# Substitutions in a nanobody against a heavy-metal-associated domain

The target is a heavy-metal-associated domain-containing protein from Micromonosporaceae.

Target sequence: MHEAVTYHLIVSGLSGVLDAVSVNDTLQGLPGVHHAHTSARTGRCVVDADPTTCDPQQLATALTIAGYPTEVEHP

Starting nanobody, numbered sequentially along the chain: QVQLQESGGGLVQAGGSLRLSCAASGSSFSLYDMDWDRQAPGKQRELVATIASSGNAYYADSVKGRFTISRDNAKNTVYLQMNSLKPEDTAVYYCNATRLSPRYPYEEYWGQGTQVTVSS

Backbone model:
């Protein structure tokens, strides 16, 4: 049974809904990511992921490389 | 449902300060991220600042170092302290409450807005 957690990210460089879709598609192609939901208005992104396979800094790095500067939001 | 009421707007000279407040009513304020957006005449609405339910805050580049967002979960209130105000900050400022979930519909509630006018 996989345990899932929700990671929180702050994404920059979103010009509209199509950028939010691109962010979600990028994340969902990465190992351990189950689902992602991004707000184009706020830049907030939440990711349902397997913590044993998926590290939140790796997600932020992948988005930054894809052209969307991203930070991990820690509690 | 969350209902939001902004206050604290007004007319201020350039270089001055204002503190906006947004009182929330309804359930579970502590679960929501809170944002301030602004819209100047003829311009698109833009995010000014956002504060997570956890208390972490993020800002638009145009206001970094001048504006501070904060929240008081005991009072169900979010604040925007605006210092070193410029005429370019003139806008209607909107408070909003949001909850983003990976698998469930996005929740988003807006206040009516409060006018901030910065004269030179």
């Amino acid at each position: 049974m996989h345990e899932a957690v929700t990671y929180h990210l702050i994404v920059s460089g979103l010009s509209g809904v199509l950028d939010a879709v691109s962010v979600n598609d990028t994340l969902q192609g990465l190992p351990g990511v189950h689902h992602a939901h991004t707000s184009a208005r706020t830049g907030r992104c939440v990711v349902d992921a397997d913590p044993t396979t998926c590290d939140p800094q790796q997600l932020a790095t992948a988005l930054t490389i894809a052209g969307y500067p991203t930070e991990v939001e820690h509690p | 449902q969350v209902q939001l009421q902004e206050s604290g707007g007004g007319l201020v000279q350039a270089g001055g300060s204002l503190r906006l407040s947004c009182a929330a009513s309804g359930s579970s304020f502590s679960l929501y991220d809170m944002d301030w957006d602004r819209q100047a005449p003829g311009k698109q609405r833009e995010l000014v600042a956002t504060i997570a339910s956890s208390g972490n805050a993020y800002y638009a580049d145009s206001v970094k170092g001048r504006f501070t967002i904060s929240r008081d979960n005991a009072k169900n209130t979010v604040y925007l302290q605006m210092n070193s105000l410029k005429p370019e900050d003139t806008a209607v400022y909107y408070c909003n409450a949001t909850r983003l979930s990976p698998r469930y519909p996005y929740e988003e509630y807006w206040g009516q807005g409060t006018q901030v006018t910065v004269s030179s």

All structures and binding outcomes here are computed, not measured.

## Step 1: N96Y and Y106E

The N96Y/Y106E variant is predicted to bind less strongly than the starting design, which remains the baseline. In the nanobody's CDR3, Asn96 hydrogen-bonds to target Arg41, whereas tyrosine only rests against it. Glu106 gains a hydrogen bond to target His37, but binder Ser101 loses its backbone bond to that residue, and nearby packing thins.

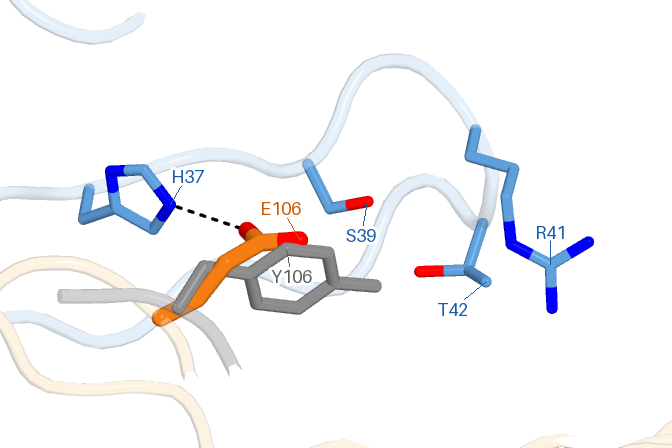
Y106E, with the old side chain gray, the new one orange, and target His37, Ser39, Arg41 and Thr42 blue. In every panel, a dashed line is a polar contact in that particular model; a bond that most other predictions lack is treated as absent in the text.

## Step 2: P102S and Y106K

We can expect P102S with Y106K to make binding much weaker. In the baseline, CDR3 Pro102 sits against target Thr6, Val46 and Asp48, while Tyr106 only skims the surface. The variant cannot be placed reliably, so blaming the loss of proline's packing and rigidity would be conjecture.

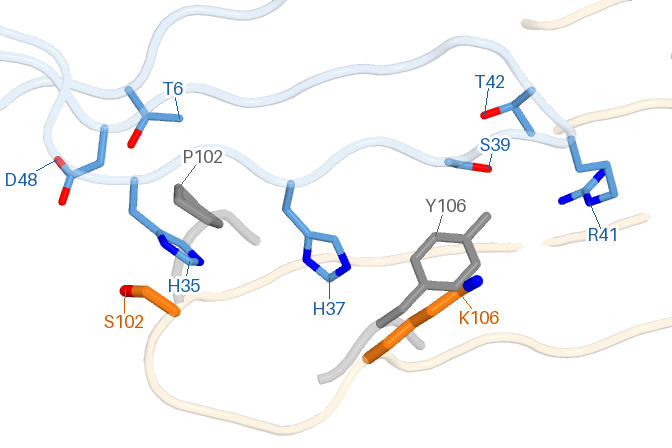
P102S and Y106K laid onto the baseline pose, with target Thr6, His35, His37, Ser39, Arg41, Thr42 and Asp48.

## Step 3: R103Y and Y104A

With R103Y and Y104A, the modelled complex is tighter, and both substitutions enter the baseline. CDR3 Arg103 forms a salt bridge to target Asp48; tyrosine instead packs against that aspartate and hydrogen-bonds to it, keeping contact with target His35. Binder position 104 grazes target His37 before and after, and Tyr106 settles onto target Ser39. Better packing may outweigh the lost charge pair, though either substitution could be responsible.

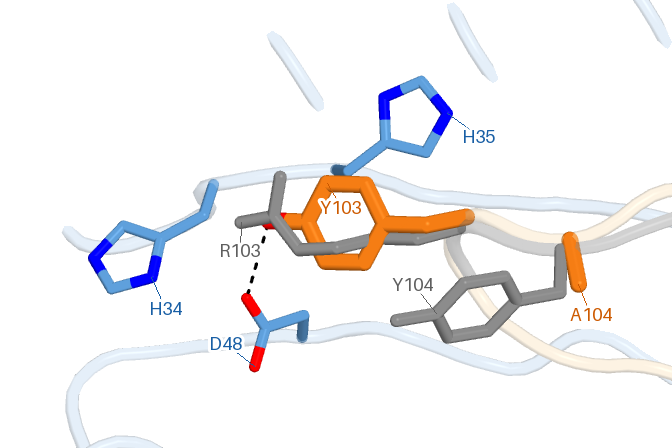
R103Y and Y104A beside target His34, His35 and Asp48.

## Step 4: D33E and Y103R

The nanobody takes D33E and Y103R, and its predicted grip loosens sharply. In CDR1, Glu33 still touches target Arg44 but loses aspartate's salt bridge, suggesting that length matters as well as charge. Binder Arg103 recovers its bridge to target Asp48 and bonds to target His35, while Pro102 loses its backbone bond to that histidine.

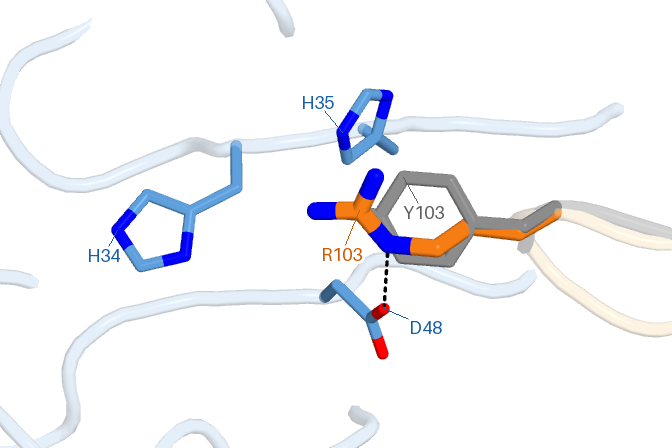
Y103R beside target His34, His35 and Asp48.

## Step 5: N56I and E108D

The N56I/E108D variant is expected to bind less strongly. CDR2 Asn56 hydrogen-bonds to the backbone of target His74, where isoleucine offers only packing. In CDR3, Asp108 keeps glutamate's charge but loses the salt bridge to target Arg41, presumably because it is too short.

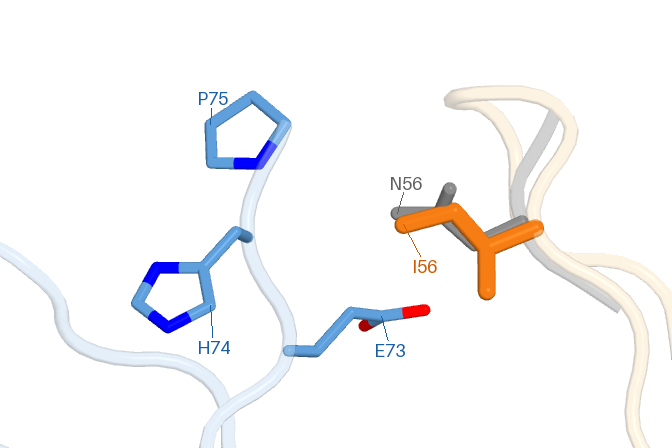
N56I beside target Glu73, His74 and Pro75.

## Step 6: I51Y and P105T

I51Y with P105T is predicted to weaken binding greatly. CDR2 Ile51 hardly reaches target Arg44, CDR3 Pro105 has no steady partner, and the variant finds no dependable pose. The contacts do not explain this; either residue may support its loop's shape.

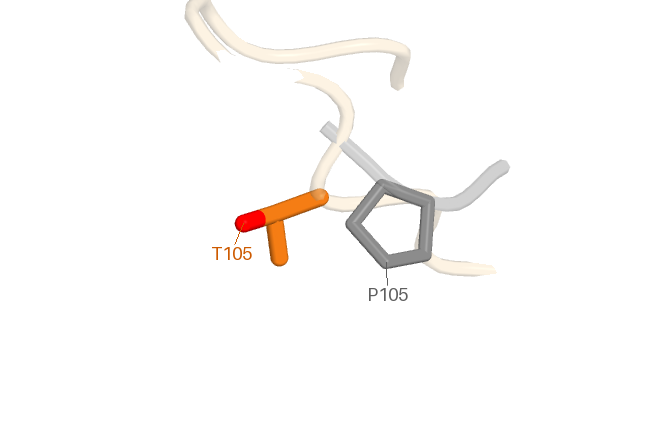
P105T laid onto the baseline pose, with no target residue near enough to draw.

## Step 7: Y103H and E108Q

The computed complex bearing Y103H and E108Q is far looser than the baseline. Binder His103 keeps the hydrogen bond to target Asp48 but gives up packing on target His35, which also loses its bond to the Pro102 backbone. Gln108 has glutamate's length without its charge, and the salt bridge to target Arg41 disappears.

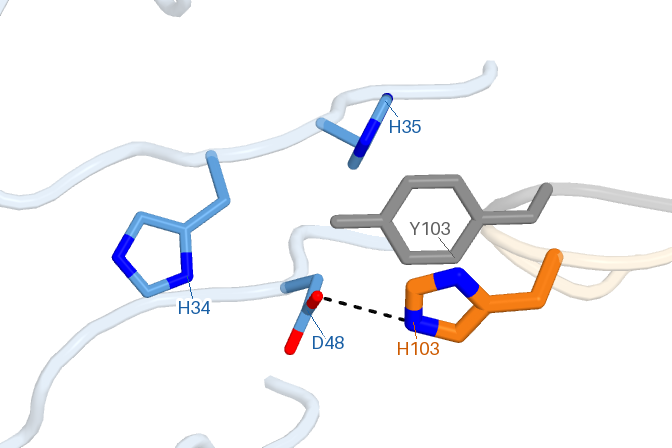
Y103H beside target His34, His35 and Asp48.

## Step 8: S53T and Y58R

CDR2 takes S53T and Y58R, and the predicted grip tightens, so both carry forward. Position 53 makes no steady contact either way. Arg58 keeps tyrosine's packing on target Ile10, leaves Glu73, and hydrogen-bonds to the target's Thr42 backbone. That bond may compensate for bringing a positive charge near target Arg44, though an indirect contribution from Thr53 remains possible.

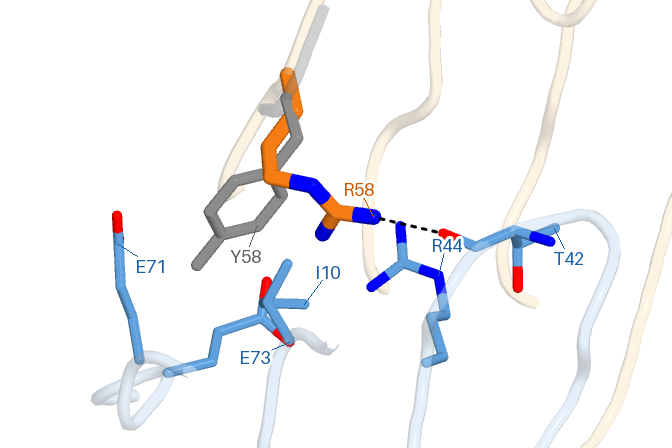
Y58R among target Ile10, Thr42, Arg44, Glu71 and Glu73.

## Step 9: L100F and Y103G

The L100F/Y103G variant is predicted to bind far less strongly. CDR3 Leu100 nestles among target His37, Arg44, Cys45 and Val46. Phenylalanine, perhaps too bulky there, trades Arg44 and Cys45 for Thr6 and Asp48. Gly103 loses tyrosine's contacts, and the loop's backbone bonds to target His35 and His37 both go.

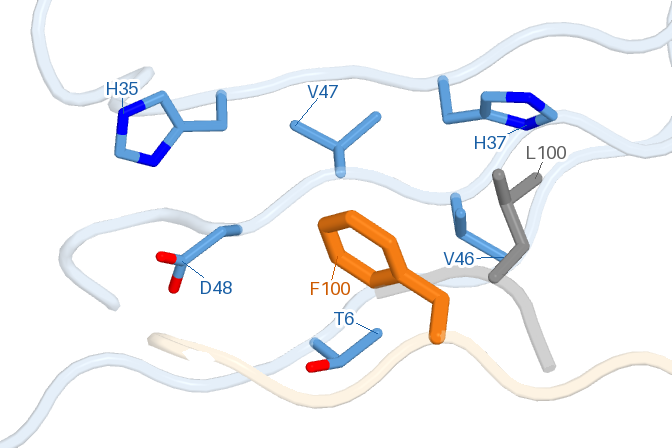
L100F, with the old binder laid onto the new pose, among target Thr6, His35, His37, Val46, Val47 and Asp48.

## Step 10: D33K and P102L

There is reason to expect much weaker binding from D33K with P102L. No reliable pose emerges, but lysine would put a positive charge where binder Asp33 pairs with target Arg44. Leucine also replaces the compact ring lying against target Val46 and Asp48. Either could be costly.

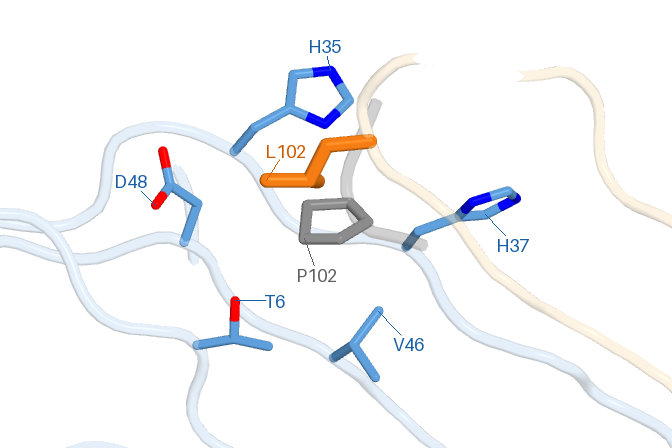
P102L laid onto the baseline pose, with target Thr6, His35, His37, Val46 and Asp48.

## Step 11: D35H and P105V

With D35H and P105V, the modelled complex is much looser. CDR1 Asp35 forms a salt bridge to target Arg41, whereas histidine leans on target Thr42. The pose shifts, and binder Asp33 also loses its bridge to target Arg44. Binder position 105 makes little contact either way, although losing proline could alter the loop.

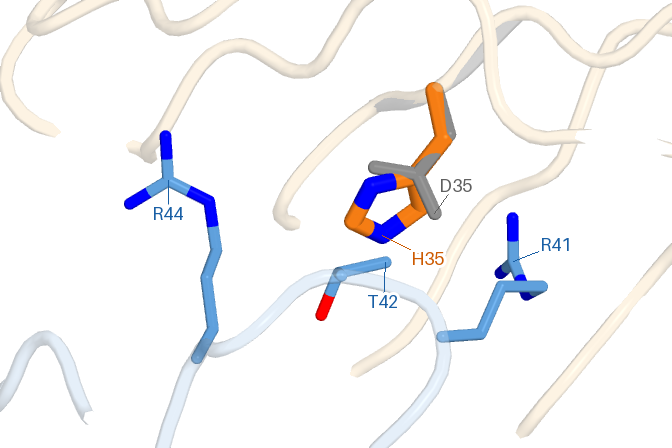
D35H, with the old binder laid onto the new pose, beside target Arg41, Thr42 and Arg44.

## Step 12: R58Y and Y103A

The nanobody takes R58Y and Y103A, and its computed grip slackens greatly. Tyr58 regains target Glu73 but forfeits the bond to the target's Thr42 backbone. Ala103 still touches target His35 but no longer engages Asp48. Binder Pro102 and Tyr106 also lose hydrogen bonds, which added packing elsewhere apparently cannot replace.

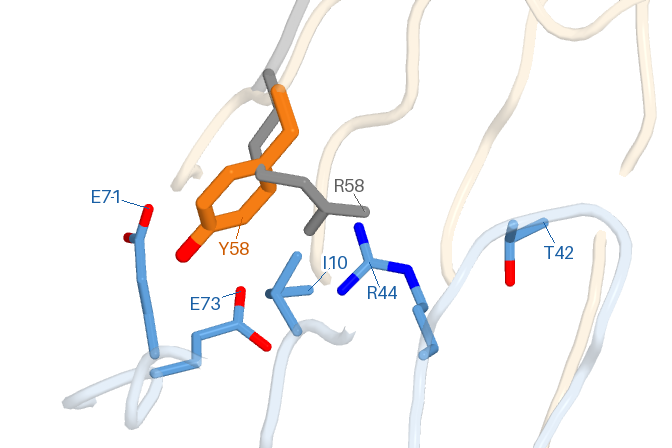
R58Y among target Ile10, Thr42, Arg44, Glu71 and Glu73.

## Step 13: D33N and Y103S

The D33N/Y103S variant is expected to bind much less strongly. Binder Asn33 is about aspartate's size and still lies against target Arg44, but a neutral amide cannot form the salt bridge. Ser103 keeps contact with target His35 and lets go of Asp48, so both CDR1 and CDR3 lose polar contacts.

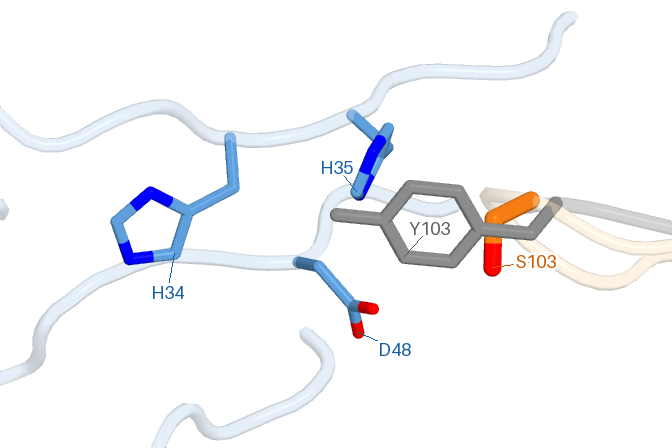
Y103S beside target His34, His35 and Asp48.

## Step 14: N56I and Y103A

N56I with Y103A is predicted to make binding weaker. Binder Ile56 swaps the hydrogen bond to the target's His74 backbone for packing on Glu73 and Pro75, while Ala103 again falls short of target Asp48. Neither new side chain can hydrogen-bond, which may account for the loss.

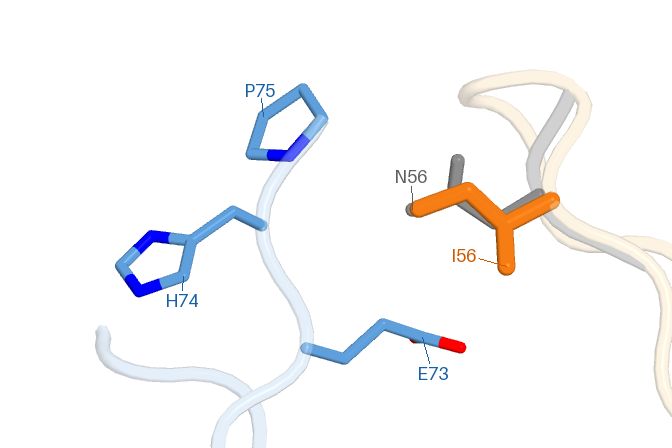
N56I beside target Glu73, His74 and Pro75.

## Step 15: T98L and Y103R

The modelled complex bearing T98L and Y103R is looser than the baseline. Like threonine, CDR3 Leu98 only brushes the target around Arg41. Arg103 restores the salt bridge to target Asp48, but binder Pro102 loses its backbone bond to target His35, and Tyr106 leaves target Ser39. The bridge seems insufficient compensation.

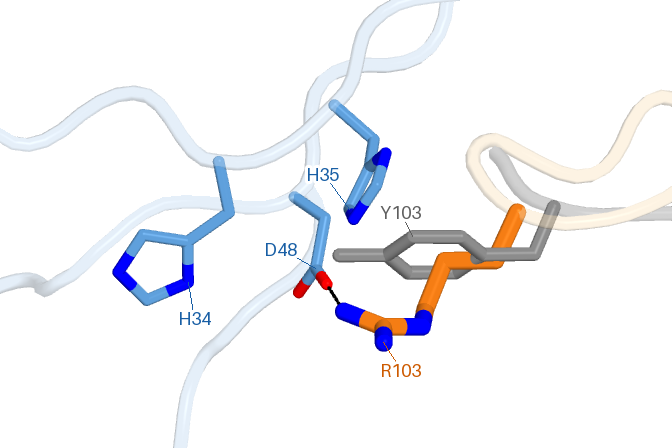
Y103R beside target His34, His35 and Asp48.

## Step 16: A52T and L100V

The nanobody takes A52T and L100V, and its predicted hold weakens sharply, leaving no trustworthy pose. Valine may be too short to fill leucine's seat between target His37 and Val46. Threonine might also crowd CDR2, where Ala52 just reaches target Arg44 and Glu73.

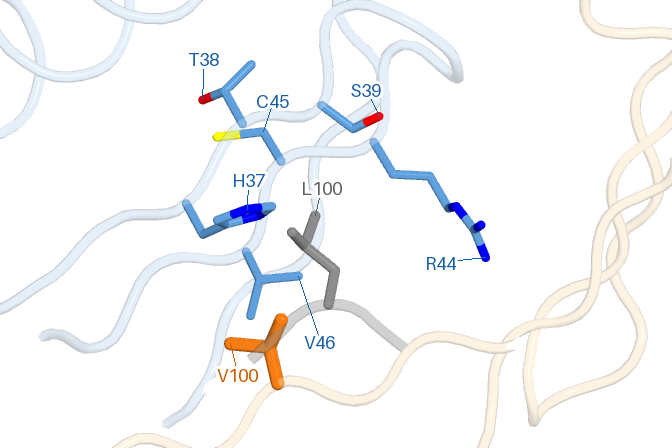
L100V laid onto the baseline pose, with target His37, Thr38, Ser39, Arg44, Cys45 and Val46.

## Step 17: D35E and Y103L

The D35E/Y103L variant is predicted to bind far less strongly. Binder Glu35 preserves the salt bridge to target Arg41, but nonpolar Leu103 loses target Asp48. Hydrogen bonds from binder Arg58 to target Thr42 and from Pro102 to target His35 also vanish, so the disturbance appears to spread beyond the substituted sites.

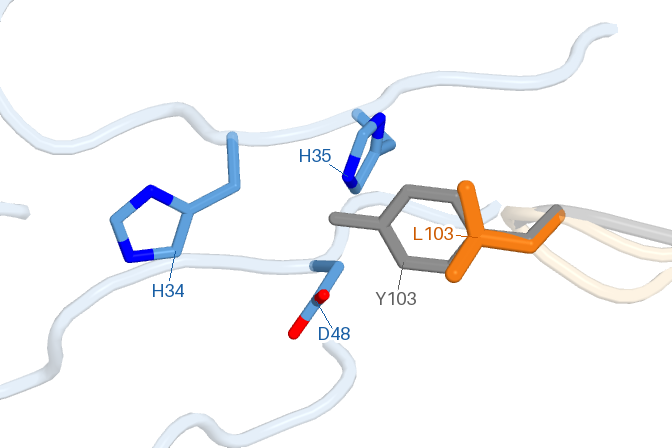
Y103L beside target His34, His35 and Asp48.

## Step 18: Y103S and Y106K

We can expect Y103S with Y106K to leave binding about the same, and the baseline stays. Ser103 loses target Asp48 and Lys106 loses target Ser39. Possibly in compensation, binder Thr98 hydrogen-bonds to target Arg41, and Pro102 packs against target His35 and Val47. Tyr103 is evidently dispensable here, hinting that D33N was the costlier substitution in step 13, unless Lys106 is rescuing the serine.

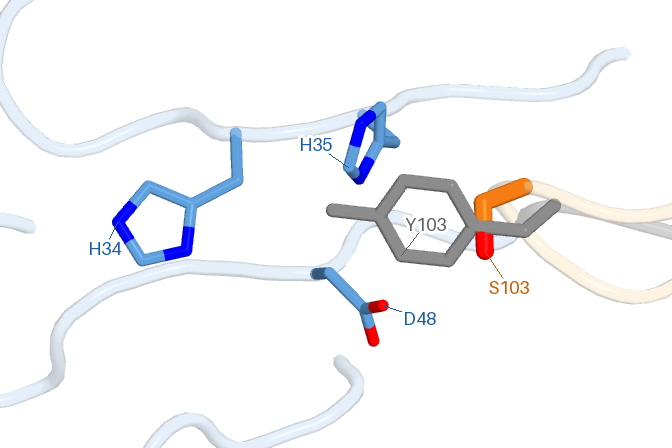
Y103S beside target His34, His35 and Asp48.

## Step 19: T98S and S101T

With T98S and S101T, the modelled complex is tighter, and both are kept. In CDR3, Ser98 still only grazes target Arg41, and Thr101 retains the backbone bond to target His37. Binder Pro102 gains packing on target Thr6, perhaps through a subtle reseating of the loop, but the substituted residues' own contacts do not explain the gain.

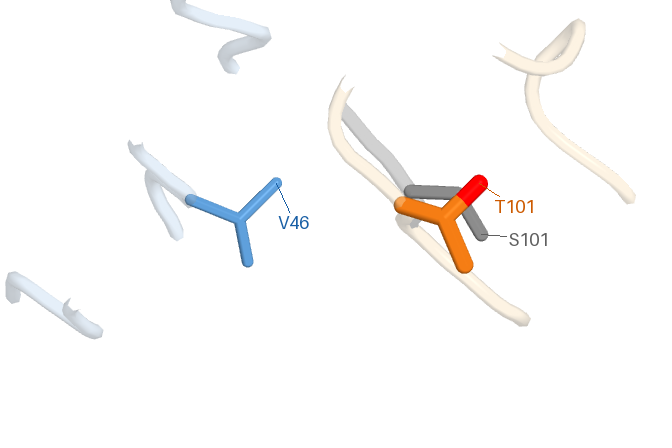
S101T beside target Val46.

## What this target wants from a binder

The best design carries S53T, Y58R, T98S, S101T, R103Y and Y104A, and is predicted to bind far more strongly than the start.

Final sequence: QVQLQESGGGLVQAGGSLRLSCAASGSSFSLYDMDWDRQAPGKQRELVATIATSGNARYADSVKGRFTISRDNAKNTVYLQMNSLKPEDTAVYYCNASRLTPYAPYEEYWGQGTQVTVSS

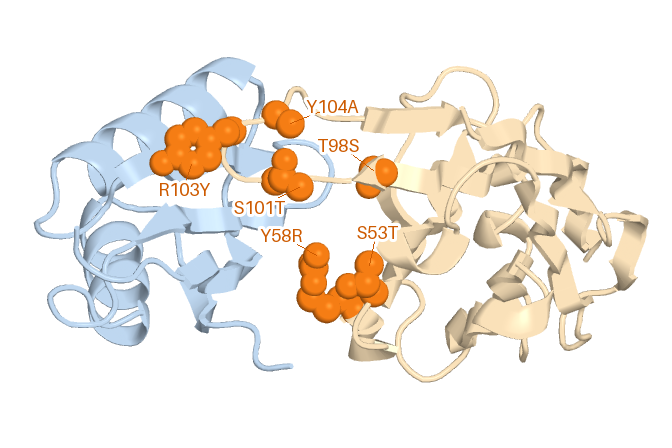
The final complex, with the target pale blue, the nanobody pale orange, and side chains that differ from the start as orange spheres.

The predictions favor acidic partners for the target's arginines: binder Asp33 for Arg44, and binder Asp35, Asp37 and Glu108 for Arg41, supported by Asn96 and Trp110. In CDR2, they favor side chains that hydrogen-bond to the target's backbone, namely Asn56 and Arg58.

Across the target's strands, they favor compact hydrophobic packing from CDR3 Leu100 and Pro102, with the loop backbone bonded to target His35 and His37. Tyrosine suits binder position 103, where it both packs and bonds against target Asp48, although serine is tolerated alongside Lys106.

The predictions argue against neutralizing, reversing or resizing the tested acids, resizing Leu100, replacing the CDR3 prolines, or putting nonpolar side chains at binder positions 56 and 103. Because every substitution comes paired with another, these single-position preferences remain inferences.